# A nanobody against an Oscillospiraceae NlpC/P60 domain

A tyrosine on a strand near the target's C-terminus stood at the center of this site, where the starting nanobody met it with both a backbone hydrogen bond and side-chain packing. The target was an NlpC/P60 domain-containing protein from Oscillospiraceae, possibly a single domain of it. All structures here were modeled, and every effect on binding is a prediction rather than a measurement.

Target sequence: MGRLTAQGLYNICTPVTADQAKPGDLVFFVGTYDTPGVSHVGLYVGNSVMLHCGDPISYTNLNSSYWQQHFYCYGRLP

Starting nanobody: QVQLQESGGGLVQAGGSLRLSCAASGRTREVILYGWFRQAPGKEREFVATVTGPSGRTVYADFVKGRFTLSRDNAKNMVYLQMNSLKPEDTAVYYCGASRYYRGRLSVSDVDYWGQGTQVTVSS

Folding the sequences together gives this model.
């Protein structure tokens, strides 16, 4: 698999509702910078936490106001 | 390429209700926001309401808060605007719009794709 953007990863995922999201799913965001489409992706690790490249790579709580504001959906790779 | 088709407009008495529908087709995975705008004769097109993708987060213009409800059926690629307590000043052509960009409040210049519009006329 070649390099994929956050939008590219979103395009190959099936959307998953928050109540069905589980560790290993991806979580997608919009508007984290000015770009069309999905702008950021993380790996959901459960308990409302993601692992993502936030400079530096970090674990981040999805319940914070910033990440809630930019939340788009969860997705599952085929 | 995204195509948008509005329906549900018509003539209604003040105090009445209408439900507008917007059917989206084409490359809809690229769309981040859907919105409704309106344009009365001689006026600029103005924002009414917007909804973000699968999450369904909505924003309403101040003048329509409490009277209009925006909803989305993701499986059918449909966006709906339920308009209640209609007033004569709501008379306008209503347009469905779609944007590939996230904005807190969608402006006319942010819209990438427009529908053809549906006329809503509210009589006194």
């Amino acid at each position: 698999m070649g390099r994929l953007t956050a939008q590219g990863l979103y395009n190959i995922c099936t959307p998953v509702t928050a109540d069905q999201a589980k560790p290993g799913d991806l979580v997608f965001f919009v508007g984290t910078y000015d770009t069309p489409g999905v702008s950021h992706v993380g790996l959901y690790v459960g308990n409302s936490v993601m692992l993502h490249c936030g400079d530096p790579i970090s674990y981040t709580n999805l319940n914070s106001s910033y990440w809630q504001q930019h939340f788009y959906c969860y997705g599952r790779l085929p | 390429q995204v195509q948008l088709q509005e329906s549900g407009g018509g003539l209604v008495q003040a105090g009445g209700s209408l439900r507008l529908s917007c059917a989206a087709s084409g490359r809809t995975r690229e769309v981040i926001l859907y919105g409704w705008f309106r344009q009365a004769p001689g006026k600029e097109r103005e924002f009414v309401a917007t909804v973000t993708g699968p999450s369904g987060r909505t924003v309403y213009a101040d003048f329509v808060k409490g009277r209009f409800t925006l909803s989305r059926d993701n499986a059918k690629n449909m966006v709906y605007l339920q308009m209640n307590s209609l007033k004569p000043e709501d008379t306008a052509v209503y347009y469905c719009g779609a944007s590939r960009y996230y904005r807190g409040r969608l402006s006319v210049s942010d819209v990438d794709y427009w529908g053809q519009g549906t006329q809503v006329t509210v009589s006194s």

With each chain numbered sequentially, that tyrosine was target Y72. Binder V31 hydrogen-bonded to it through its backbone, while binder I32, T52 and P54 lay against it. To one side, CDR1 reached the target helix bearing Y10 and N11. To the other, CDR3 covered the target loop residues V30, G31 and D34 to G37. Each mutant was made from the current lead, the best design up to that point, and compared with it.

## CDR1 and the surface around target Y72

With I32N, binding was expected to decrease relative to the starting design. Binder I32 had rested against target V30, G37 and Y72, whereas the mutant could not be placed on the target with confidence. That patch is largely nonpolar, so an asparagine amide would probably give up its water there without finding good hydrogen-bond partners.

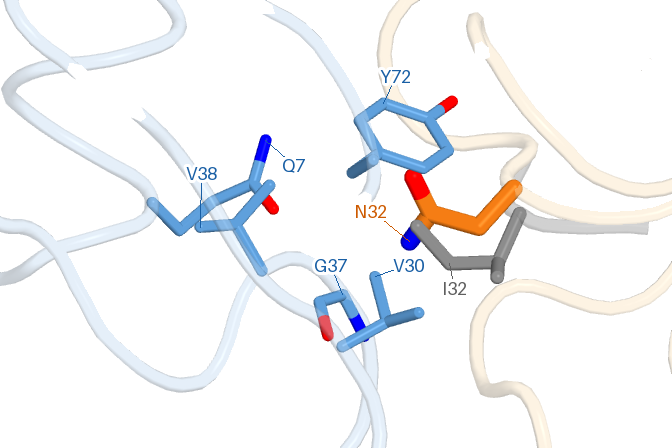
I32N laid onto the earlier design's pose near target V30, G37 and Y72, with the old side chain gray, the new one orange and target residues blue. Dashes in these pictures mark polar contacts in a single prediction; the text goes by what most predictions agree on, which may be fewer bonds.

I32V was predicted to bind tighter than the starting design. Valine kept the contacts with target V30, G37 and Y72, while binder E30 newly reached target Q7 and binder Y101 reached target D34. Valine is branched and nonpolar like isoleucine but one carbon smaller, which may have let the surrounding loops settle closer. This mutant became the current lead.

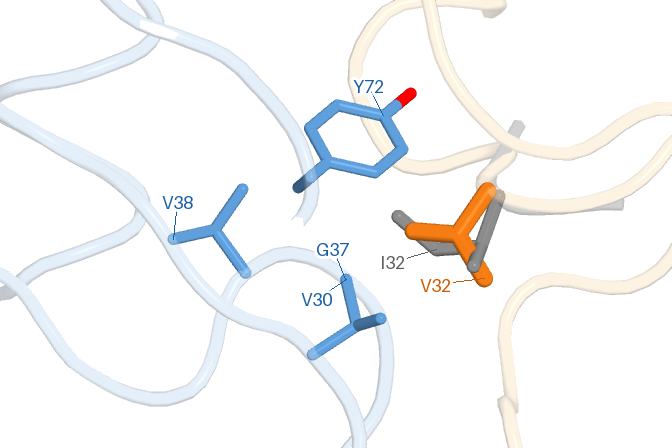
I32V beside target V30, G37, V38 and Y72.

With R29M included, the binder tracked the current lead closely in predicted binding. Methionine kept the backbone hydrogen bond to target Q7 and the packing against target Y10 and N11, but lost arginine's hydrogen bonds to the backbone of those helix residues. Elsewhere, binder S55 and R57 gained hydrogen bonds to the backbone of target Y72 and Q69, respectively. Either these offset the loss, or the arginine's charged tip had contributed little. The lead was unchanged.

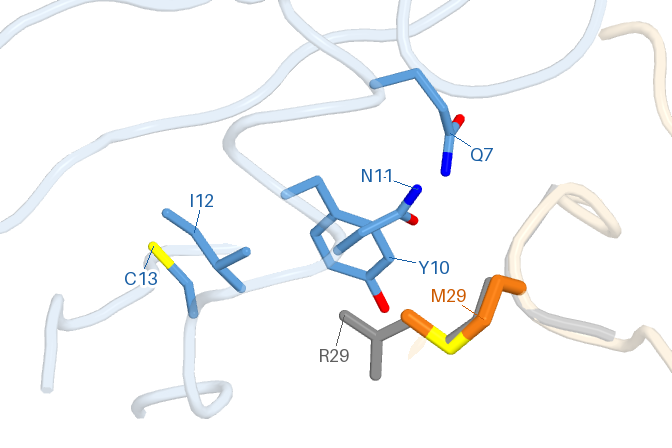
R29M next to target Q7, Y10 and N11.

The double mutant V32P/P54A was modeled to bind far less strongly. Binder V32 had covered target V30, G37 and Y72, and binder P54 had touched target P15, Y72 and C73, but the mutant had no reliable placement. Proline at 32 removes a backbone NH and restricts CDR1, while alanine at 54 frees CDR2 and offers less surface. Either could have been responsible.

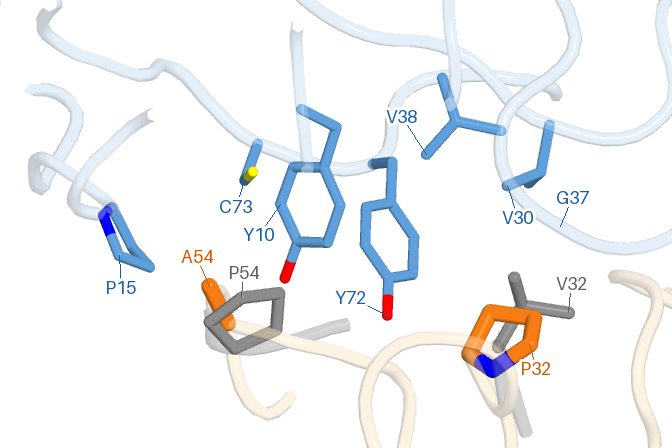
V32P/P54A laid onto the earlier design's pose, with target P15, V30, G37, Y72 and C73.

## The edges of the site

For R29M/G104M, predicted binding got better. Binder M29 behaved as it had alone, and M104 in CDR3 lay against target Q69, where glycine had made no steady contact. The hydrogen bond from binder S55 to the target Y72 backbone appeared again, and binder P54 lost touch with target P15. Since R29M alone had been neutral on the same lead, the gain probably came from G104M, whose flexible side chain could cover additional surface. Both mutations were carried forward.

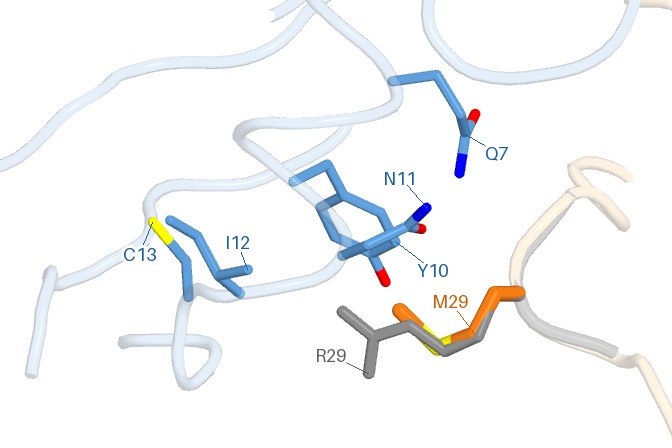
R29M, from the R29M/G104M mutant, beside target Q7, Y10 and N11.

S55I/Y102F was expected to increase binding relative to the current lead. Binder S55 had touched target F71 and hydrogen-bonded to the target Y72 backbone. Isoleucine instead lay along target P15, V16 and T17, and binder P54 regained target P15. Binder F102 kept tyrosine's contacts with target V30 and G31 but, lacking the hydroxyl, lost the hydrogen bond to the target Q69 backbone. Added nonpolar contact may have outweighed the lost hydrogen bonds, although neither mutation was tested alone. Both joined the lead.

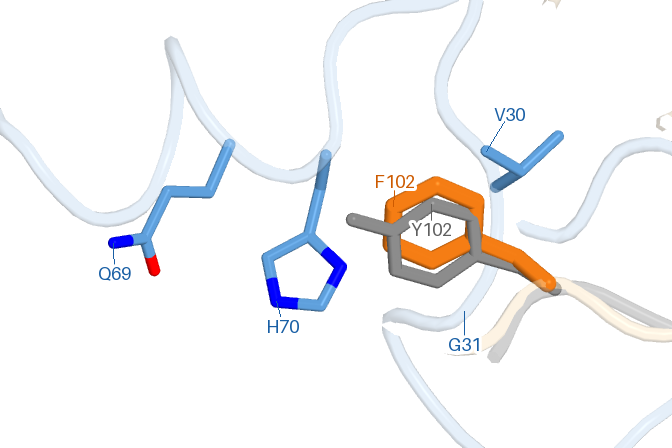
Y102F, from the S55I/Y102F mutant, with target V30, G31, Q69 and H70.

R57M was predicted to bind more weakly than the current lead. Binder R57 had donated a hydrogen bond to the backbone of target F71, whereas methionine could only rest against that residue. Binder I55 also lost target P15 and V16. The arginine's bond may therefore have helped hold this stretch of CDR2 in place, and it was retained.

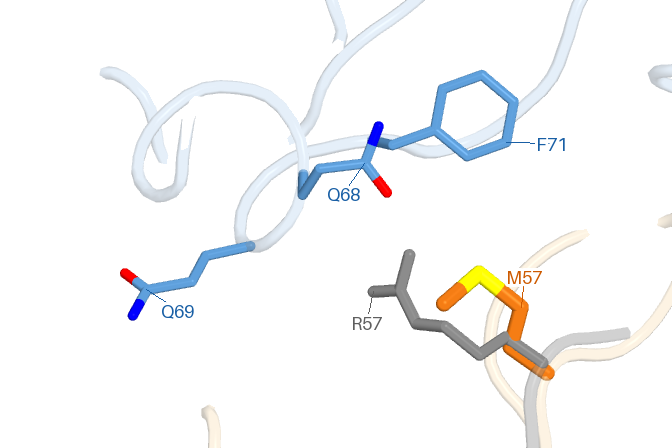
R57M near target Q68, Q69 and F71.

## The CDR1 and CDR2 framing of target Y72

With L33Q included, the binder was predicted to outbind the current lead. Neither leucine nor glutamine at binder position 33 made steady contact with the target, so the contacts did not explain the gain. An indirect effect on the neighboring loops was possible. L33Q was carried forward.

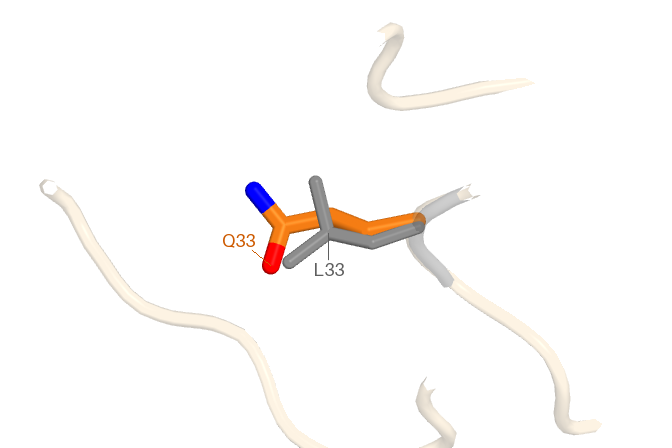
L33Q, with no target residue close enough to be drawn.

Restoring isoleucine through V32I made the binder hold the target far less strongly in the prediction. The residue still touched target V30, G37 and Y72, but binder M29 lost its backbone hydrogen bond to target Q7, binder E30 lost Q7 as well, and binder R100 lost target P36. This agreed with the earlier comparison of the two side chains. The extra carbon seemed to prop the neighboring residues away from the target, and valine stayed.

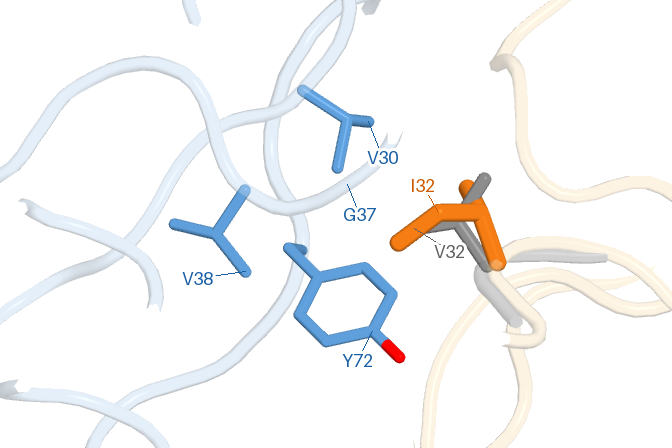
V32I beside target V30, G37, V38 and Y72.

With G53H, predicted binding got much worse. Binder G53 had only grazed target Y72, and the histidine mutant could not be docked with confidence. There may have been no room for a ring so near the tyrosine, or the CDR2 turn may have needed backbone angles that glycine adopts most easily.

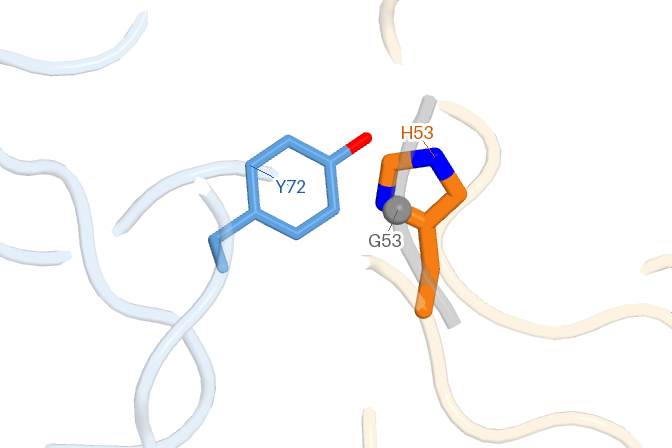
G53H next to target Y72.

## CDR3 on the target loop, with its neighbors in CDR1 and CDR2

F102E was expected to decrease binding sharply. Binder F102 had covered target V30 and G31, and with glutamate no dependable pose emerged. A valine and a glycine offer no positive charge to pair with a carboxylate, so the mutation probably traded favorable packing for the cost of burying a charge.

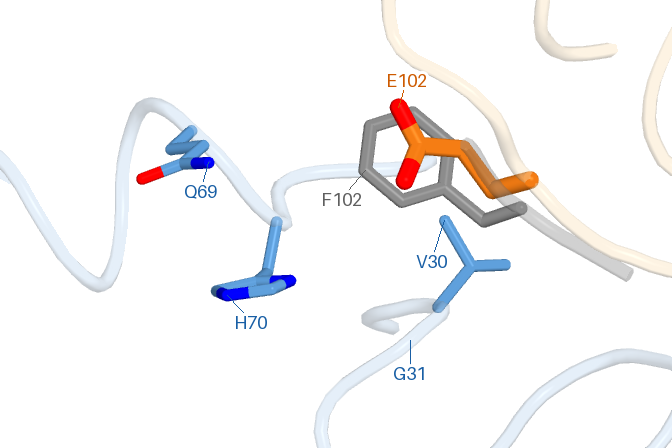
F102E with target V30, G31, Q69 and H70.

P54G/R100P was predicted to bind far more weakly than the current lead. Binder P54 had by then spanned target Y10, P15, Y72 and C73, while glycine kept only a glancing contact with Y72. Binder P100 preserved both the contact with target P36 and the backbone-to-backbone hydrogen bond with target G37. Binder R57 exchanged its hydrogen bond to target F71 for contact with target Q69, and binder F102 reached target H70. The lost contacts pointed toward P54G, but a cost from R100P could not be excluded.

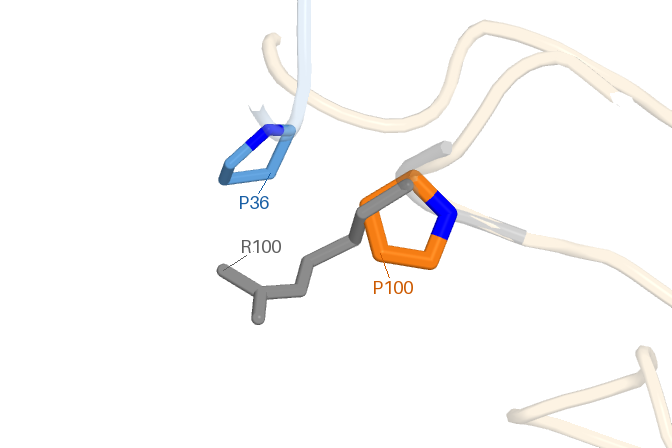
R100P, from the P54G/R100P mutant, beside target P36.

Carrying F102S, the binder was modeled to underperform the current lead by a wide margin. Serine still touched target V30 but no longer reached target G31. A small polar side chain presumably left bare much of the surface that the phenyl ring had covered.

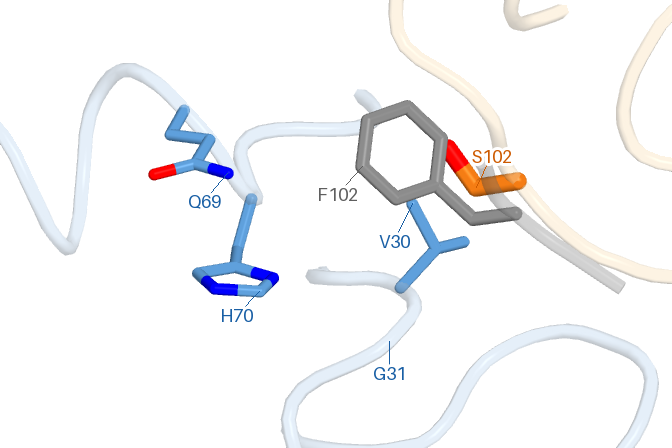
F102S with target V30, G31, Q69 and H70.

The R57Y/Y101W mutant was also computed to bind far less strongly. Binder Y57 lost the hydrogen bond to the target F71 backbone and made no steady contact in its place, and binder P54 lost target Y10. Binder W101 touched target D34, T35 and P36, just as tyrosine had. The loss at position 57 echoed R57M, though the bulkier tryptophan may have added a penalty of its own.

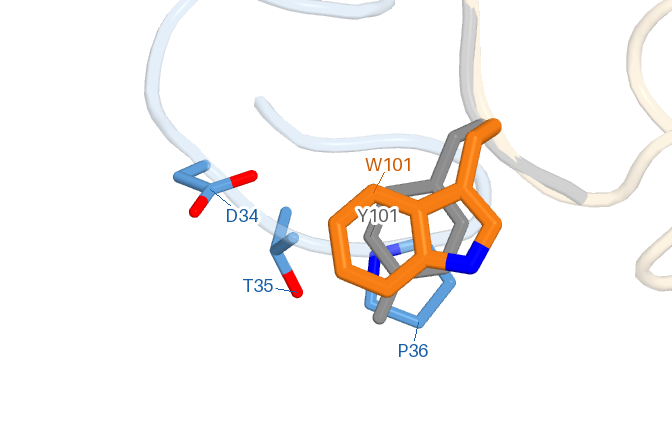
Y101W, from the R57Y/Y101W mutant, against target D34, T35 and P36.

For F102L, predicted binding got much worse. Like serine, leucine kept target V30 and lost target G31. Because leucine is nonpolar, this suggested that hydrophobicity alone was not enough at binder position 102. A flat aromatic ring can lie across the exposed backbone of a glycine in a way that a branched chain cannot easily match.

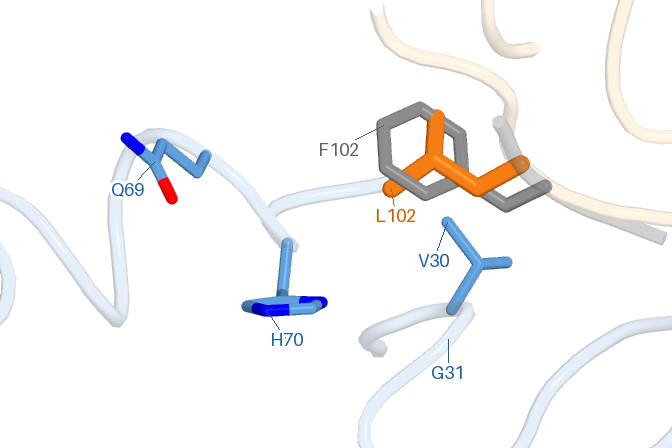
F102L with target V30, G31, Q69 and H70.

## The CDR1 and CDR2 contacts from target Q7 to C73

E30D/V32F was expected to decrease binding greatly. Binder E30 had touched target Q7 and binder V32 had fitted against target V30, G37 and Y72, but the mutant's position on the target was uncertain. Phenylalanine was a likely misfit where even isoleucine seemed too large. The shorter reach of aspartate might also have mattered, and the two were not separated.

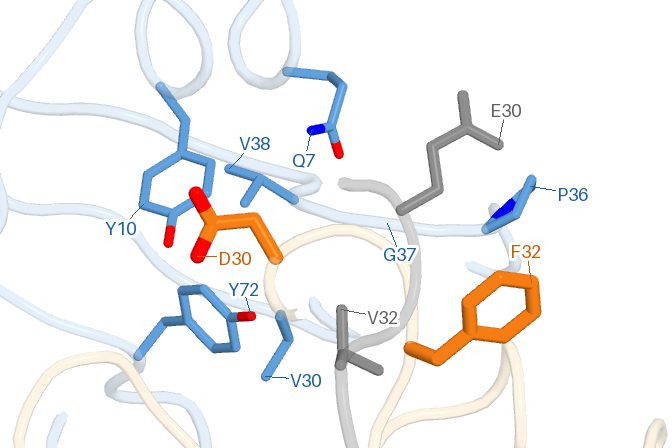
E30D/V32F laid onto the earlier design's pose, with target Q7, V30, G37 and Y72.

T52S was predicted to bind more weakly than the current lead. Binder T52 had rested against target Y72, which serine only brushed. Binder F102 also lost target G31, and a new hydrogen bond from binder R57 to the target Q68 backbone did not make up the difference. Threonine's methyl group, which serine lacks, probably helped it fit against the tyrosine.

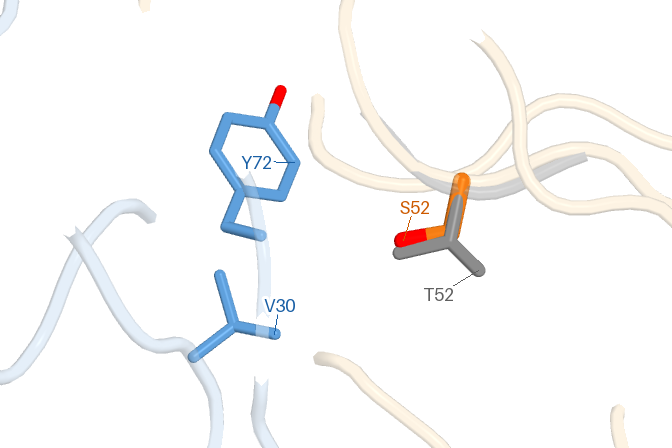
T52S near target V30 and Y72.

With P54T, the binder was modeled to fall far behind the current lead. Of target Y10, P15, Y72 and C73, threonine retained only C73. Binder T52 lost target Y72, binder I55 gave up target T17 and met target F71, and binder F102 reached target H70. This single mutation suggested that proline both supplied a broad contact surface and fixed the shape of CDR2 for its neighbors.

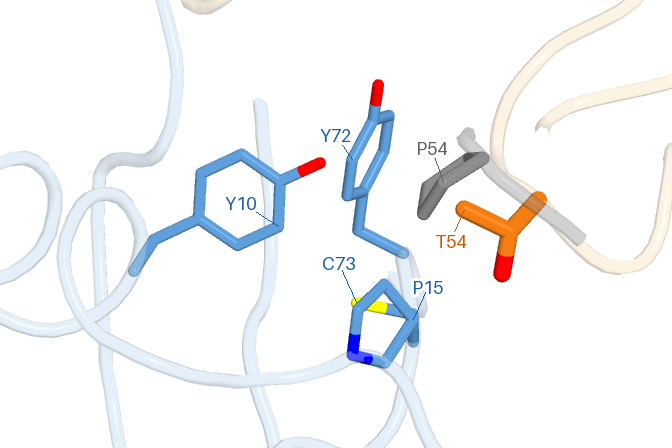
P54T among target Y10, P15, Y72 and C73.

T52V/P54K was predicted to bind the target far less strongly. Binder V52 lost target Y72 and only skimmed target V30, while binder K54 kept target Y72 and C73 but lost target Y10 and P15. Binder I55 and F102 changed contacts as they had with P54T, and binder R57 touched target Q69. The resemblance suggested that losing proline had again displaced CDR2, so the effect of valine itself remained unknown.

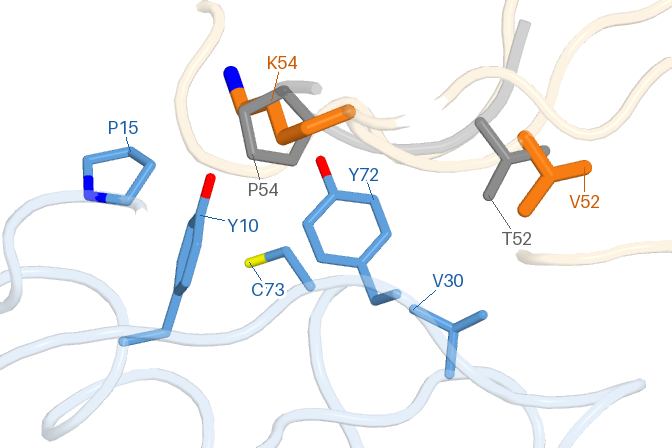
T52V/P54K with target Y10, P15, V30, Y72 and C73.

## What this target wants from a binder

The best design overall was the lead established by L33Q, which carried R29M/I32V/L33Q/S55I/Y102F/G104M. It was predicted to bind far better than the starting nanobody, with moderate confidence in the modeled interface.

Final sequence: QVQLQESGGGLVQAGGSLRLSCAASGRTMEVVQYGWFRQAPGKEREFVATVTGPIGRTVYADFVKGRFTLSRDNAKNMVYLQMNSLKPEDTAVYYCGASRYFRMRLSVSDVDYWGQGTQVTVSS

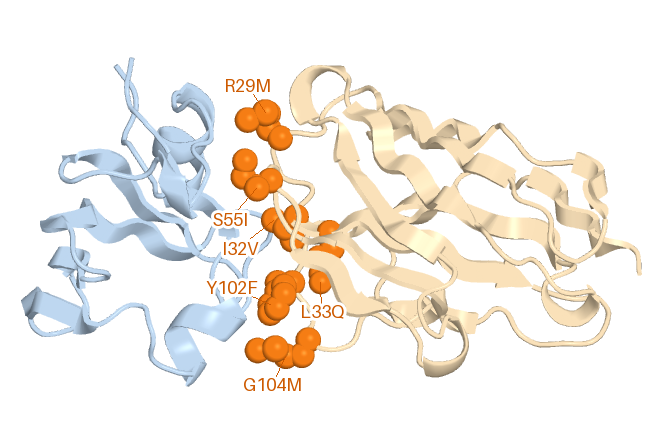
The whole final complex, with the target pale blue, the binder pale orange and the side chains that differ from the start shown as orange spheres.

The predictions favored a close, mostly nonpolar fit around target Y72, alongside backbone hydrogen bonds from binder M29, V31 and R100 to target Q7, Y72 and G37. Binder position 32 did best with a small branched valine against target V30, G37 and Y72. CDR2 did best with threonine at 52, glycine at 53 and proline at 54, plus an arginine at 57 that could hydrogen-bond to the target F71 backbone. In CDR3, position 102 called for an aromatic ring over target V30 and G31.

At the edges, the models supported methionine at binder position 104 against target Q69 and, less separably, isoleucine at 55 near target T17. Position 29 accepted arginine or methionine, and glutamine at 33 helped without touching the target. The predictions argued against polar or larger side chains at binder position 32, bulk at 53, replacing the proline at 54 or the arginine at 57, and small, charged or merely aliphatic residues at 102.